The target is a RelE/ParE family toxin from a type II toxin-antitoxin system in Myxococcota, and the sequence here may be just one domain of it. Its binding site combines an exposed strand with neighboring arginine-rich helices.

Target sequence: MIVRFAPEARDAIREKRAWWENNRDKASSLFRDELREVVIKLRRAPREGQRYAVETGELVWRLLMPKTRTHVYYRIDAAGDVDVVTVWNAQGGTAPDFSP

Starting 93-residue minibinder: DEELLRALLEAAKDEEELKEIVEEFLEENGSSEDAREMAEELIEMVRRGRVRTLRQAKEAKENFLLFKEISDEEDFAEDMWEDVAERARERAR

Computed backbone of the complex, before any changes:
């Protein structure tokens, strides 16, 4: 099973990783390490995540990174592979825009 | 060493975008035998139609680089790359 990142997801991941490295000295690698664990889970069992229906009717999934309080939003394609759409702060009460 | 690089670039000659992707990959990963072997796999995937588009090849490269960024473990990114290579081999059947 392949795990891929959209360009926006790669950018968001790098921004959040840099934030943790610059702002949480005792936990500077926590975001990176927790994301690695999510990737392993997505590779193994992507359908164990939470279903998240968007207004367009498309099915999107999400997983919580509880230590860094970040949702990973992703799609599962027809081949069963995972496309990570973005990462997003879980505490703000907002959701990403899933427009193509 | 230079002979291998020239052979890789010549193998990608028919697809100018593939050649550029391979050059960037080798520049970022150096001239290690592992990096060159991965570049050969990428070229083979595209030439045999195992990677459907050059965009998929570019995305595979970018995802590999991200996997290297999120792990200190030497084989993490290579394990993720092997999933791509295995899928491409299955599609060639």

The target's strand runs through Ile2 to Phe5, with Asp81 nearby. Its helices present Arg10, Arg14, Arg17, Arg32, Arg36 and Arg43 among the hydrophobic Ile13, Leu35, Val39 and Ile40. The starting binder covers this surface with its fourth and fifth helices.

All structures and binding effects here are predicted from modelled interfaces, not measured. Each round makes substitutions in the binder and compares the result with the baseline, the best design so far.

## Round 1: Glu62 and Leu66

When you put Glu62Tyr/Leu66Trp into the binder, predicted affinity falls sharply. In the baseline, both residues lie against the target's Arg10, and Leu66 also meets Phe5, Ile13 and Arg14. The variant cannot be placed reliably on the target. Two aromatic rings may overcrowd this stretch of helix 4, though neither can be blamed alone.

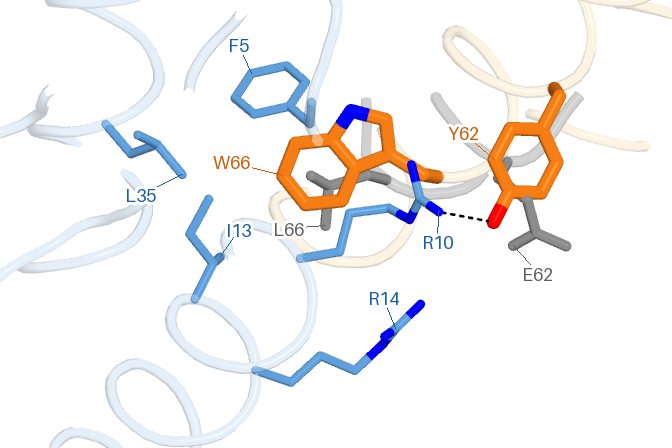
Glu62Tyr and Leu66Trp near target Phe5, Arg10, Ile13 and Arg14, with old side chains gray, new ones orange and target residues blue. Only one of the repeated predictions is pictured each time, with dashes for its possible hydrogen bonds; the text counts only contacts that most of the models share.

## Round 2: Glu59, Leu66 and Met80

Glu59Trp/Leu66Trp/Met80Trp is flagged for a steep drop in predicted affinity. It removes Glu59's salt bridge to the target's Arg10, replaces the Met80 that rests against Arg43, and again enlarges position 66. No dependable binding mode emerges. Trp66 is common to both rounds, which makes it a suspect without isolating it.

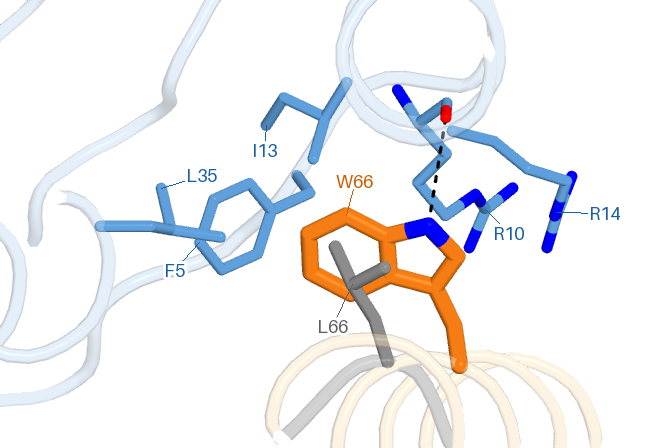
Leu66Trp beside target Phe5, Arg10, Ile13, Arg14 and Leu35.

## Round 3: Phe67, Asp72 and Phe76

Under Phe67Ile/Asp72Gly/Phe76Glu, predicted binding is better, and this variant becomes the baseline. Phe67 touched the target's Val3, Phe5 and Val39, whereas Ile67 keeps only Phe5. Gly72 gives up a salt bridge to Arg32, and Glu76 leaves the patch formed by Arg36, Val39 and Ile40.

The binder also shifts, bringing helix 3 to the target's strand: Glu44 hydrogen-bonds to the backbone of Met1, and both Glu44 and Arg48 meet Ile2. This new seating may outweigh the losses, but no single substitution can take the credit.

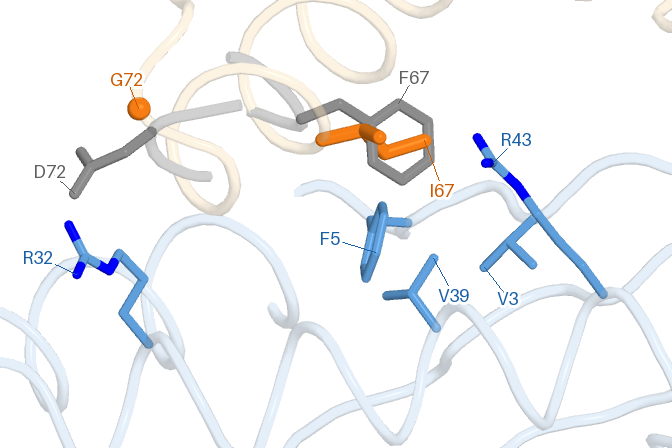
Phe67Ile and Asp72Gly with target Val3, Phe5, Arg32, Val39 and Arg43.

## Round 4: Glu41

Once Glu41Lys is introduced, the design is predicted to bind much more weakly. Glu41, on helix 3, forms a salt bridge with the target's Arg43. Lysine puts a positive charge near that arginine, probably turning attraction into repulsion. The binder's Asn63 also loses its hydrogen bond to Arg10.

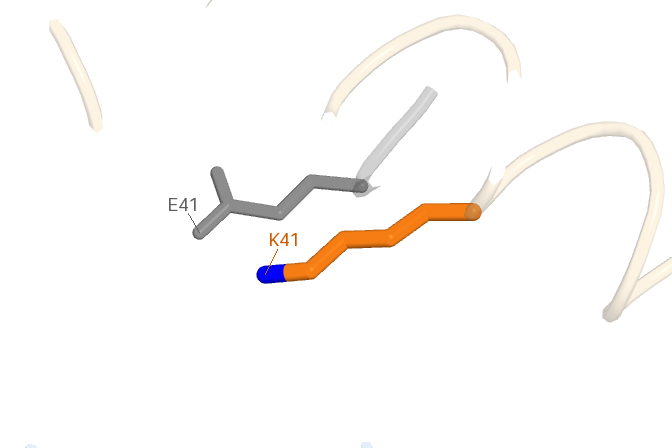
Glu41Lys, with the old binder laid onto the new pose.

## Round 5: Arg48 and Glu74

Introduced into this binder, Arg48Glu/Glu74Ala is a major setback for predicted binding. Arg48 lies against the target's Met1 and Ile2, hydrogen-bonds to the backbone of Ala79 and pairs with Asp81, while Glu74 has no lasting contact. The variant's placement is uncertain, but an acid facing Asp81 is the likelier problem.

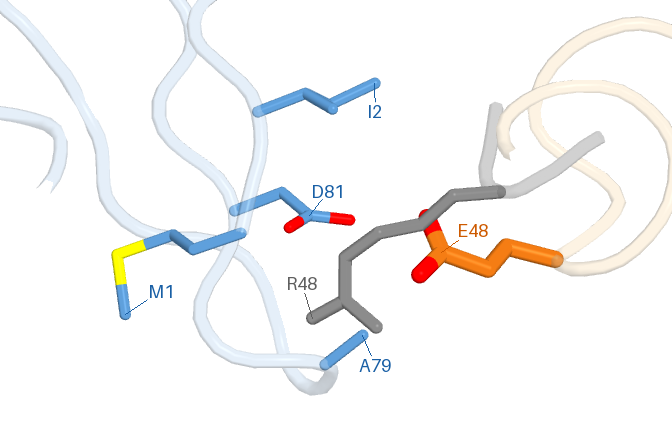
Arg48Glu laid onto the earlier pose, near target Met1, Ile2, Ala79 and Asp81.

## Round 6: Leu18

The Leu18Ala variant is predicted to bind far less well than the baseline. Leu18 sits on helix 2 with no regular target contact, so the interface cannot explain why the model no longer settles on a complex. Perhaps the leucine supports the binder's own fold.

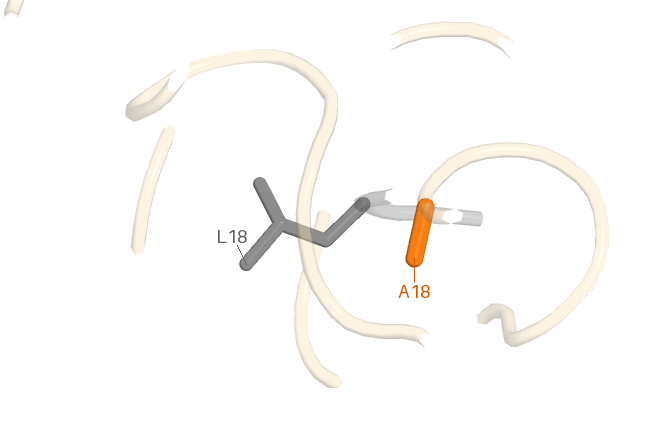
Leu18Ala in the binder, with no target residue close enough to draw.

## Round 7: Ile67 and Glu69

When you make Ile67Gln/Glu69Ala, predicted affinity falls. Gln67 keeps the contact with the target's Phe5 and adds hydrogen bonds to Arg43 and the Val3 backbone. Ala69, however, only grazes Arg17 and Arg32, where glutamate had salt bridges to Arg14 and Arg17. The new hydrogen bonds apparently do not repay the losses.

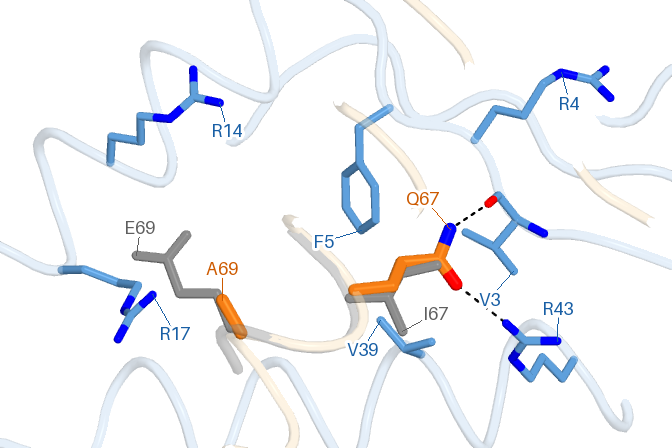
Ile67Gln and Glu69Ala with target Val3, Phe5, Arg14, Arg17 and Arg43.

## Round 8: Arg48 and Glu69

For Arg48Tyr/Glu69Gln, the affinity prediction is down by a wide margin. Both substitutions remove a charge that complements the target, Arg48 opposite Asp81 and Glu69 opposite Arg14 and Arg17. Tyrosine and glutamine can form hydrogen bonds but not salt bridges, which may be why no convincing complex appears.

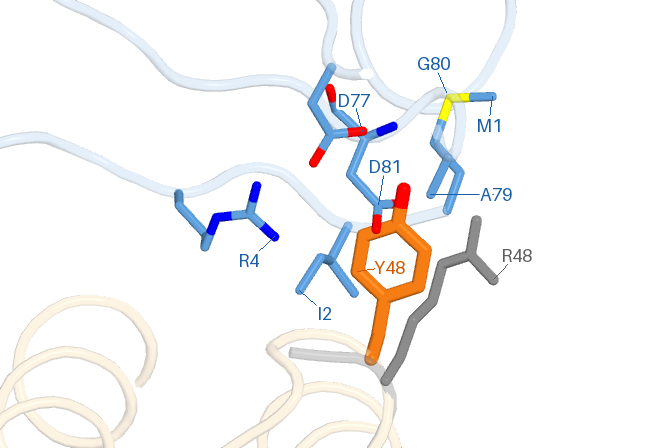
Arg48Tyr laid onto the earlier pose, near target Met1, Ile2, Ala79 and Asp81.

## Round 9: Glu41, Met45 and Glu90

Under Glu41Ile/Met45Phe/Glu90Ala, computed binding is worse. Phe45 sits more fully against the target's Ile2 than methionine did, and position 90 stays out of the interface. Ile41 merely brushes Arg43, so the lost salt bridge plausibly costs more than the ring gains.

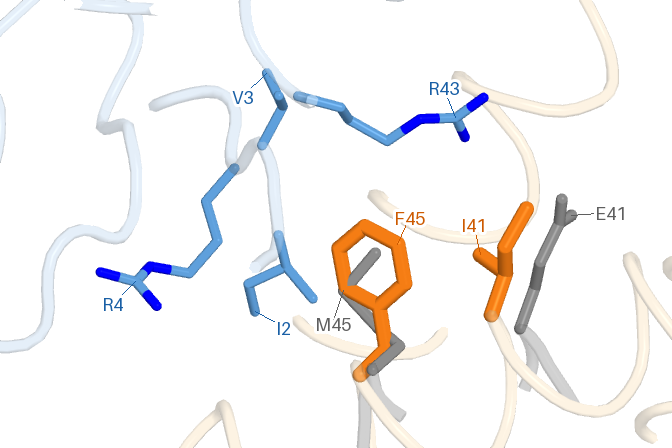
Met45Phe and Glu41Ile with target Ile2, Val3, Arg4 and Arg43.

## Round 10: Glu44

Once Glu44Val is introduced, the binder is expected to bind more weakly. Valine still meets the target's Ile2, but its side chain cannot hydrogen-bond to the Met1 backbone. Farther away, the binder's Asn63 again loses its bond to Arg10, so the cost may extend beyond the substituted position.

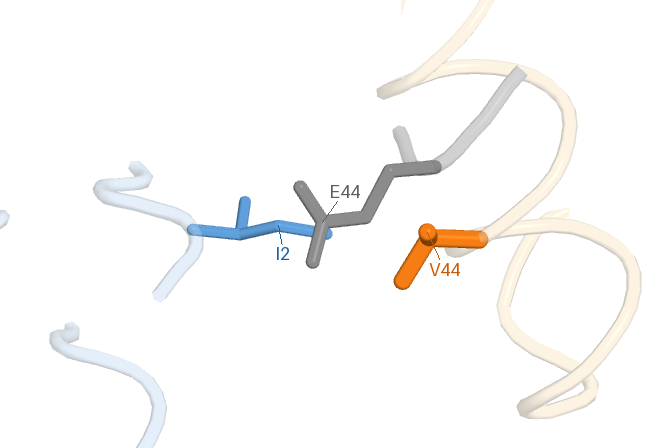
Glu44Val beside target Ile2, with the old binder laid onto the new pose.

## Round 11: Asn63 and Leu66

Asn63Ser/Leu66Phe is a severe setback for predicted binding. Asn63 lies along the target's Arg4 and Phe5 and hydrogen-bonds to both Arg10 and the Phe5 backbone. The shorter serine bonds to the Val3 backbone instead. Phe66 keeps leucine's partners and adds Arg14, but the binder shifts: Glu59 loses Arg10, Glu44 leaves the strand, and Lys68 approaches the like-charged Arg36. Either substitution could drive this movement.

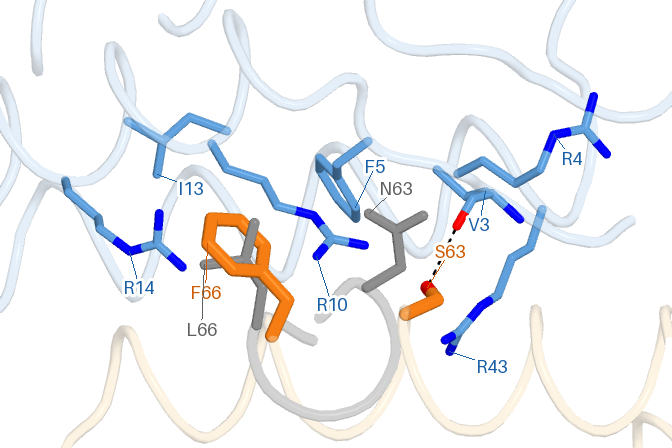
Asn63Ser and Leu66Phe with target Val3, Arg4, Phe5, Arg10, Ile13 and Arg14.

## Round 12: Glu59 and Ile70

The Glu59Asp/Ile70Pro variant falls far short of the baseline in predicted binding, with no trustworthy placement. Aspartate keeps Glu59's charge but has less reach toward the target's Arg10. Ile70 nestles among Arg32, Leu35, Arg36 and Val39, and its backbone hydrogen-bonds to Arg36. Proline offers less hydrophobic surface and may distort helix 4.

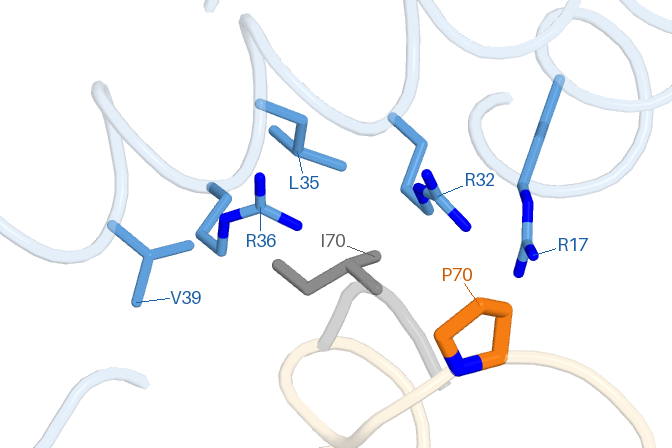
Ile70Pro laid onto the earlier pose, near target Arg32, Leu35, Arg36 and Val39.

## Round 13: Glu41 and Glu44

When you put Glu41Met/Glu44Trp into the binder, modelled affinity drops steeply. Met41 loses the salt bridge to the target's Arg43 and only skims Ile2. Trp44 touches Ile2 but lacks the bond to Met1, and the binder's Arg48 loses its own Ile2 contact. Hydrophobic bulk seems a poor replacement for these acids.

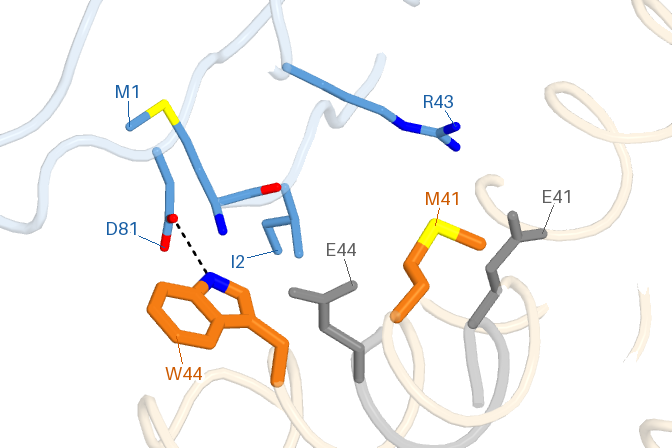
Glu41Met and Glu44Trp with target Met1, Ile2, Arg43 and Asp81.

## Round 14: Glu73

Glu73Gln is flagged as a gain in predicted affinity and joins the baseline. It removes a negative charge from helix 5 with little change in shape. Neither residue has a persistent partner on the target, so the contacts do not explain the gain.

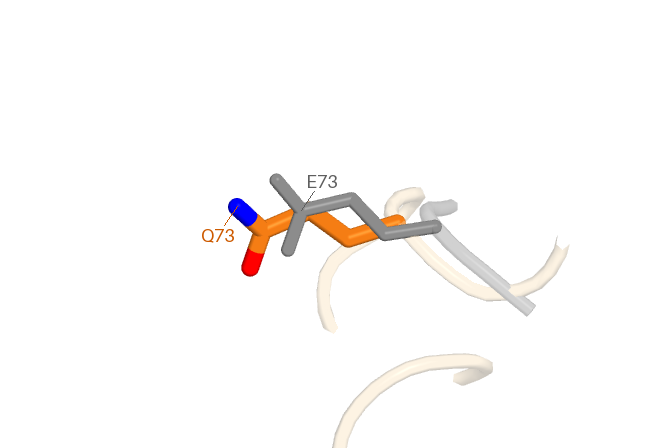
Glu73Gln in the binder, with no target residue close enough to draw.

## Round 15: Arg48

Under Arg48Asn, predicted binding is much worse. Asparagine still touches the target's Ile2 but loses Met1, the Ala79 backbone bond and the Asp81 salt bridge. This round isolates position 48 and suggests that arginine's length and charge suit it, consistent with the glutamate and tyrosine variants.

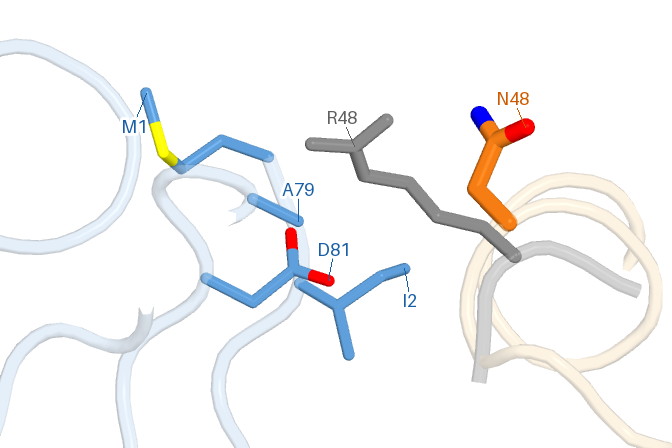
Arg48Asn with target Met1, Ile2, Ala79 and Asp81.

## Round 16: Ala7 and Ser71

Once Ala7Gly/Ser71Phe is introduced, the design is predicted to bind more tightly, and both substitutions are carried forward. Ser71 hardly reached the target's Arg36, whereas Phe71 covers Arg36, Val39 and Ile40, the patch Phe76 vacated in round 3. Position 7 remains outside the interface, so burying that patch is the likelier source of the gain, though the two are not tested apart. Glu44 meanwhile loses its contacts with Met1, Ile2 and Arg43, so they appear dispensable here.

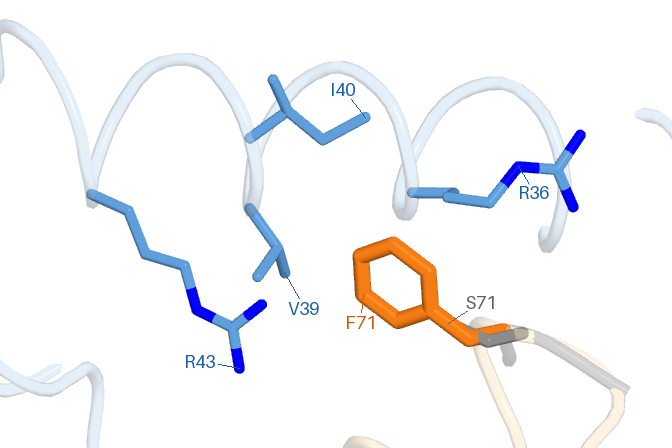
Ser71Phe with target Arg36, Val39, Ile40 and Arg43.

## Round 17: Glu41, Leu66 and Glu69

Introduced together, Glu41Gln/Leu66Ala/Glu69Tyr are a heavy setback for computed binding, and the variant finds no clear seat. Neutral residues replace the acids that paired with the target's Arg43, Arg14 and Arg17, while alanine probably leaves a gap over Phe5, Arg10 and Ile13. Any of these could be responsible.

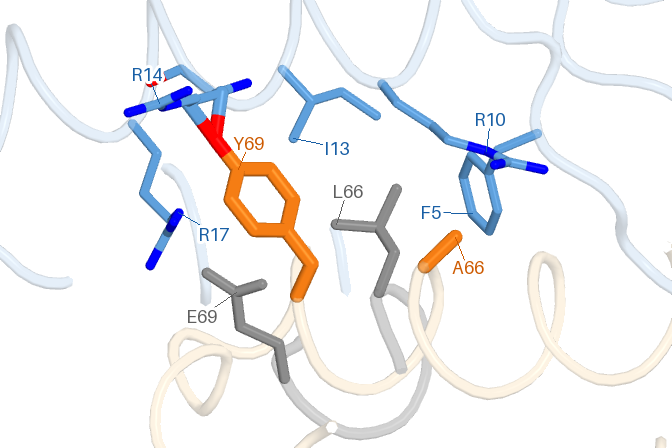
Leu66Ala and Glu69Tyr with target Phe5, Arg10, Ile13, Arg14 and Arg17.

## Round 18: Glu62

The Glu62Trp variant greatly underperforms the baseline in predicted binding. Glu62 rests against the target's Arg10, and with tryptophan the model cannot position the binder with confidence. As with tyrosine in round 1, a large neutral ring may fit poorly where a flexible acid lay beside an arginine.

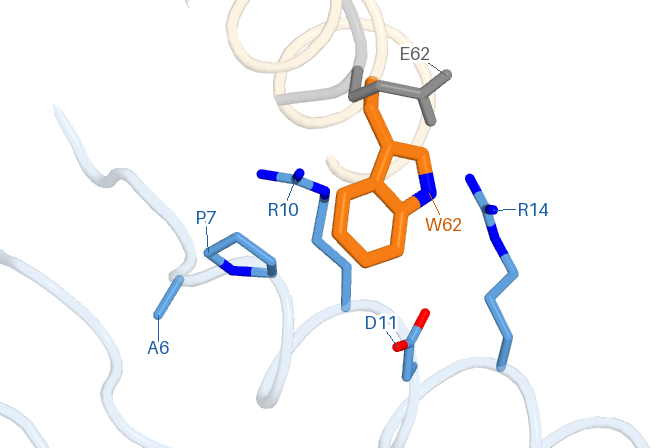
Glu62Trp laid onto the earlier pose, near target Pro7, Arg10, Asp11 and Arg14.

## Round 19: Leu4

When you make Leu4Glu, predicted affinity falls a long way. Neither residue at this helix 1 position engages the target, so the contacts offer no explanation. A charge here might disturb the binder's own packing.

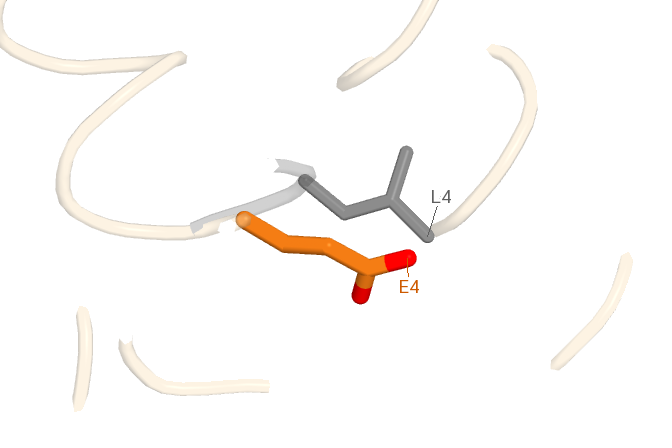
Leu4Glu in the binder, with no target residue close enough to draw.

## What the predictions favor

The best design comes from round 16 and carries Ala7Gly/Phe67Ile/Ser71Phe/Asp72Gly/Glu73Gln/Phe76Glu. Its modelled interface is confident, and its predicted binding is far better than that of the starting design.

Final sequence: DEELLRGLLEAAKDEEELKEIVEEFLEENGSSEDAREMAEELIEMVRRGRVRTLRQAKEAKENFLLIKEIFGQEDEAEDMWEDVAERARERAR

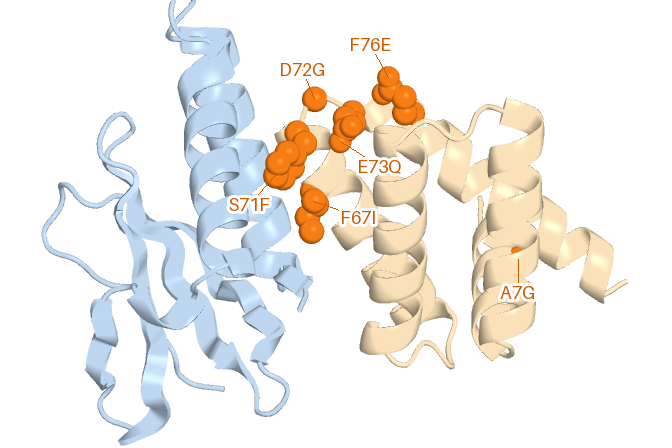
The final complex, with the target pale blue, the binder pale orange and side chains that differ from the start shown as orange spheres.

The predictions favor a hydrophobic center on binder helix 4. Leu66 and Ile67 cover the target's Phe5, with Leu66 also reaching Ile13. Ile70 meets Leu35 and Arg36, and the aromatic Phe71 lies over Arg36, Val39 and Ile40. Alongside them, Asn63 hydrogen-bonds to Arg10 and the Phe5 backbone, and several variants with weaker predicted binding lose its link to Arg10.

Around that center, they favor complementary charges: binder glutamates at 59 and 62 by the target's Arg10, at 69 for Arg14 and Arg17, and at 41 for Arg43. The target's Asp81 calls for the opposite charge, supplied by Arg48, which joins Met45 against Ile2.

The clearest things to avoid, each tested alone, are lysine at binder position 41, asparagine at 48, tryptophan at 62 and, on the earlier baseline, valine at 44. Resizing Leu66, neutralizing Glu69 and placing proline at 70 also look unfavorable, though only tested in combination. Finally, the predictions favor keeping Leu4 and Leu18, which seem to matter even without touching the target.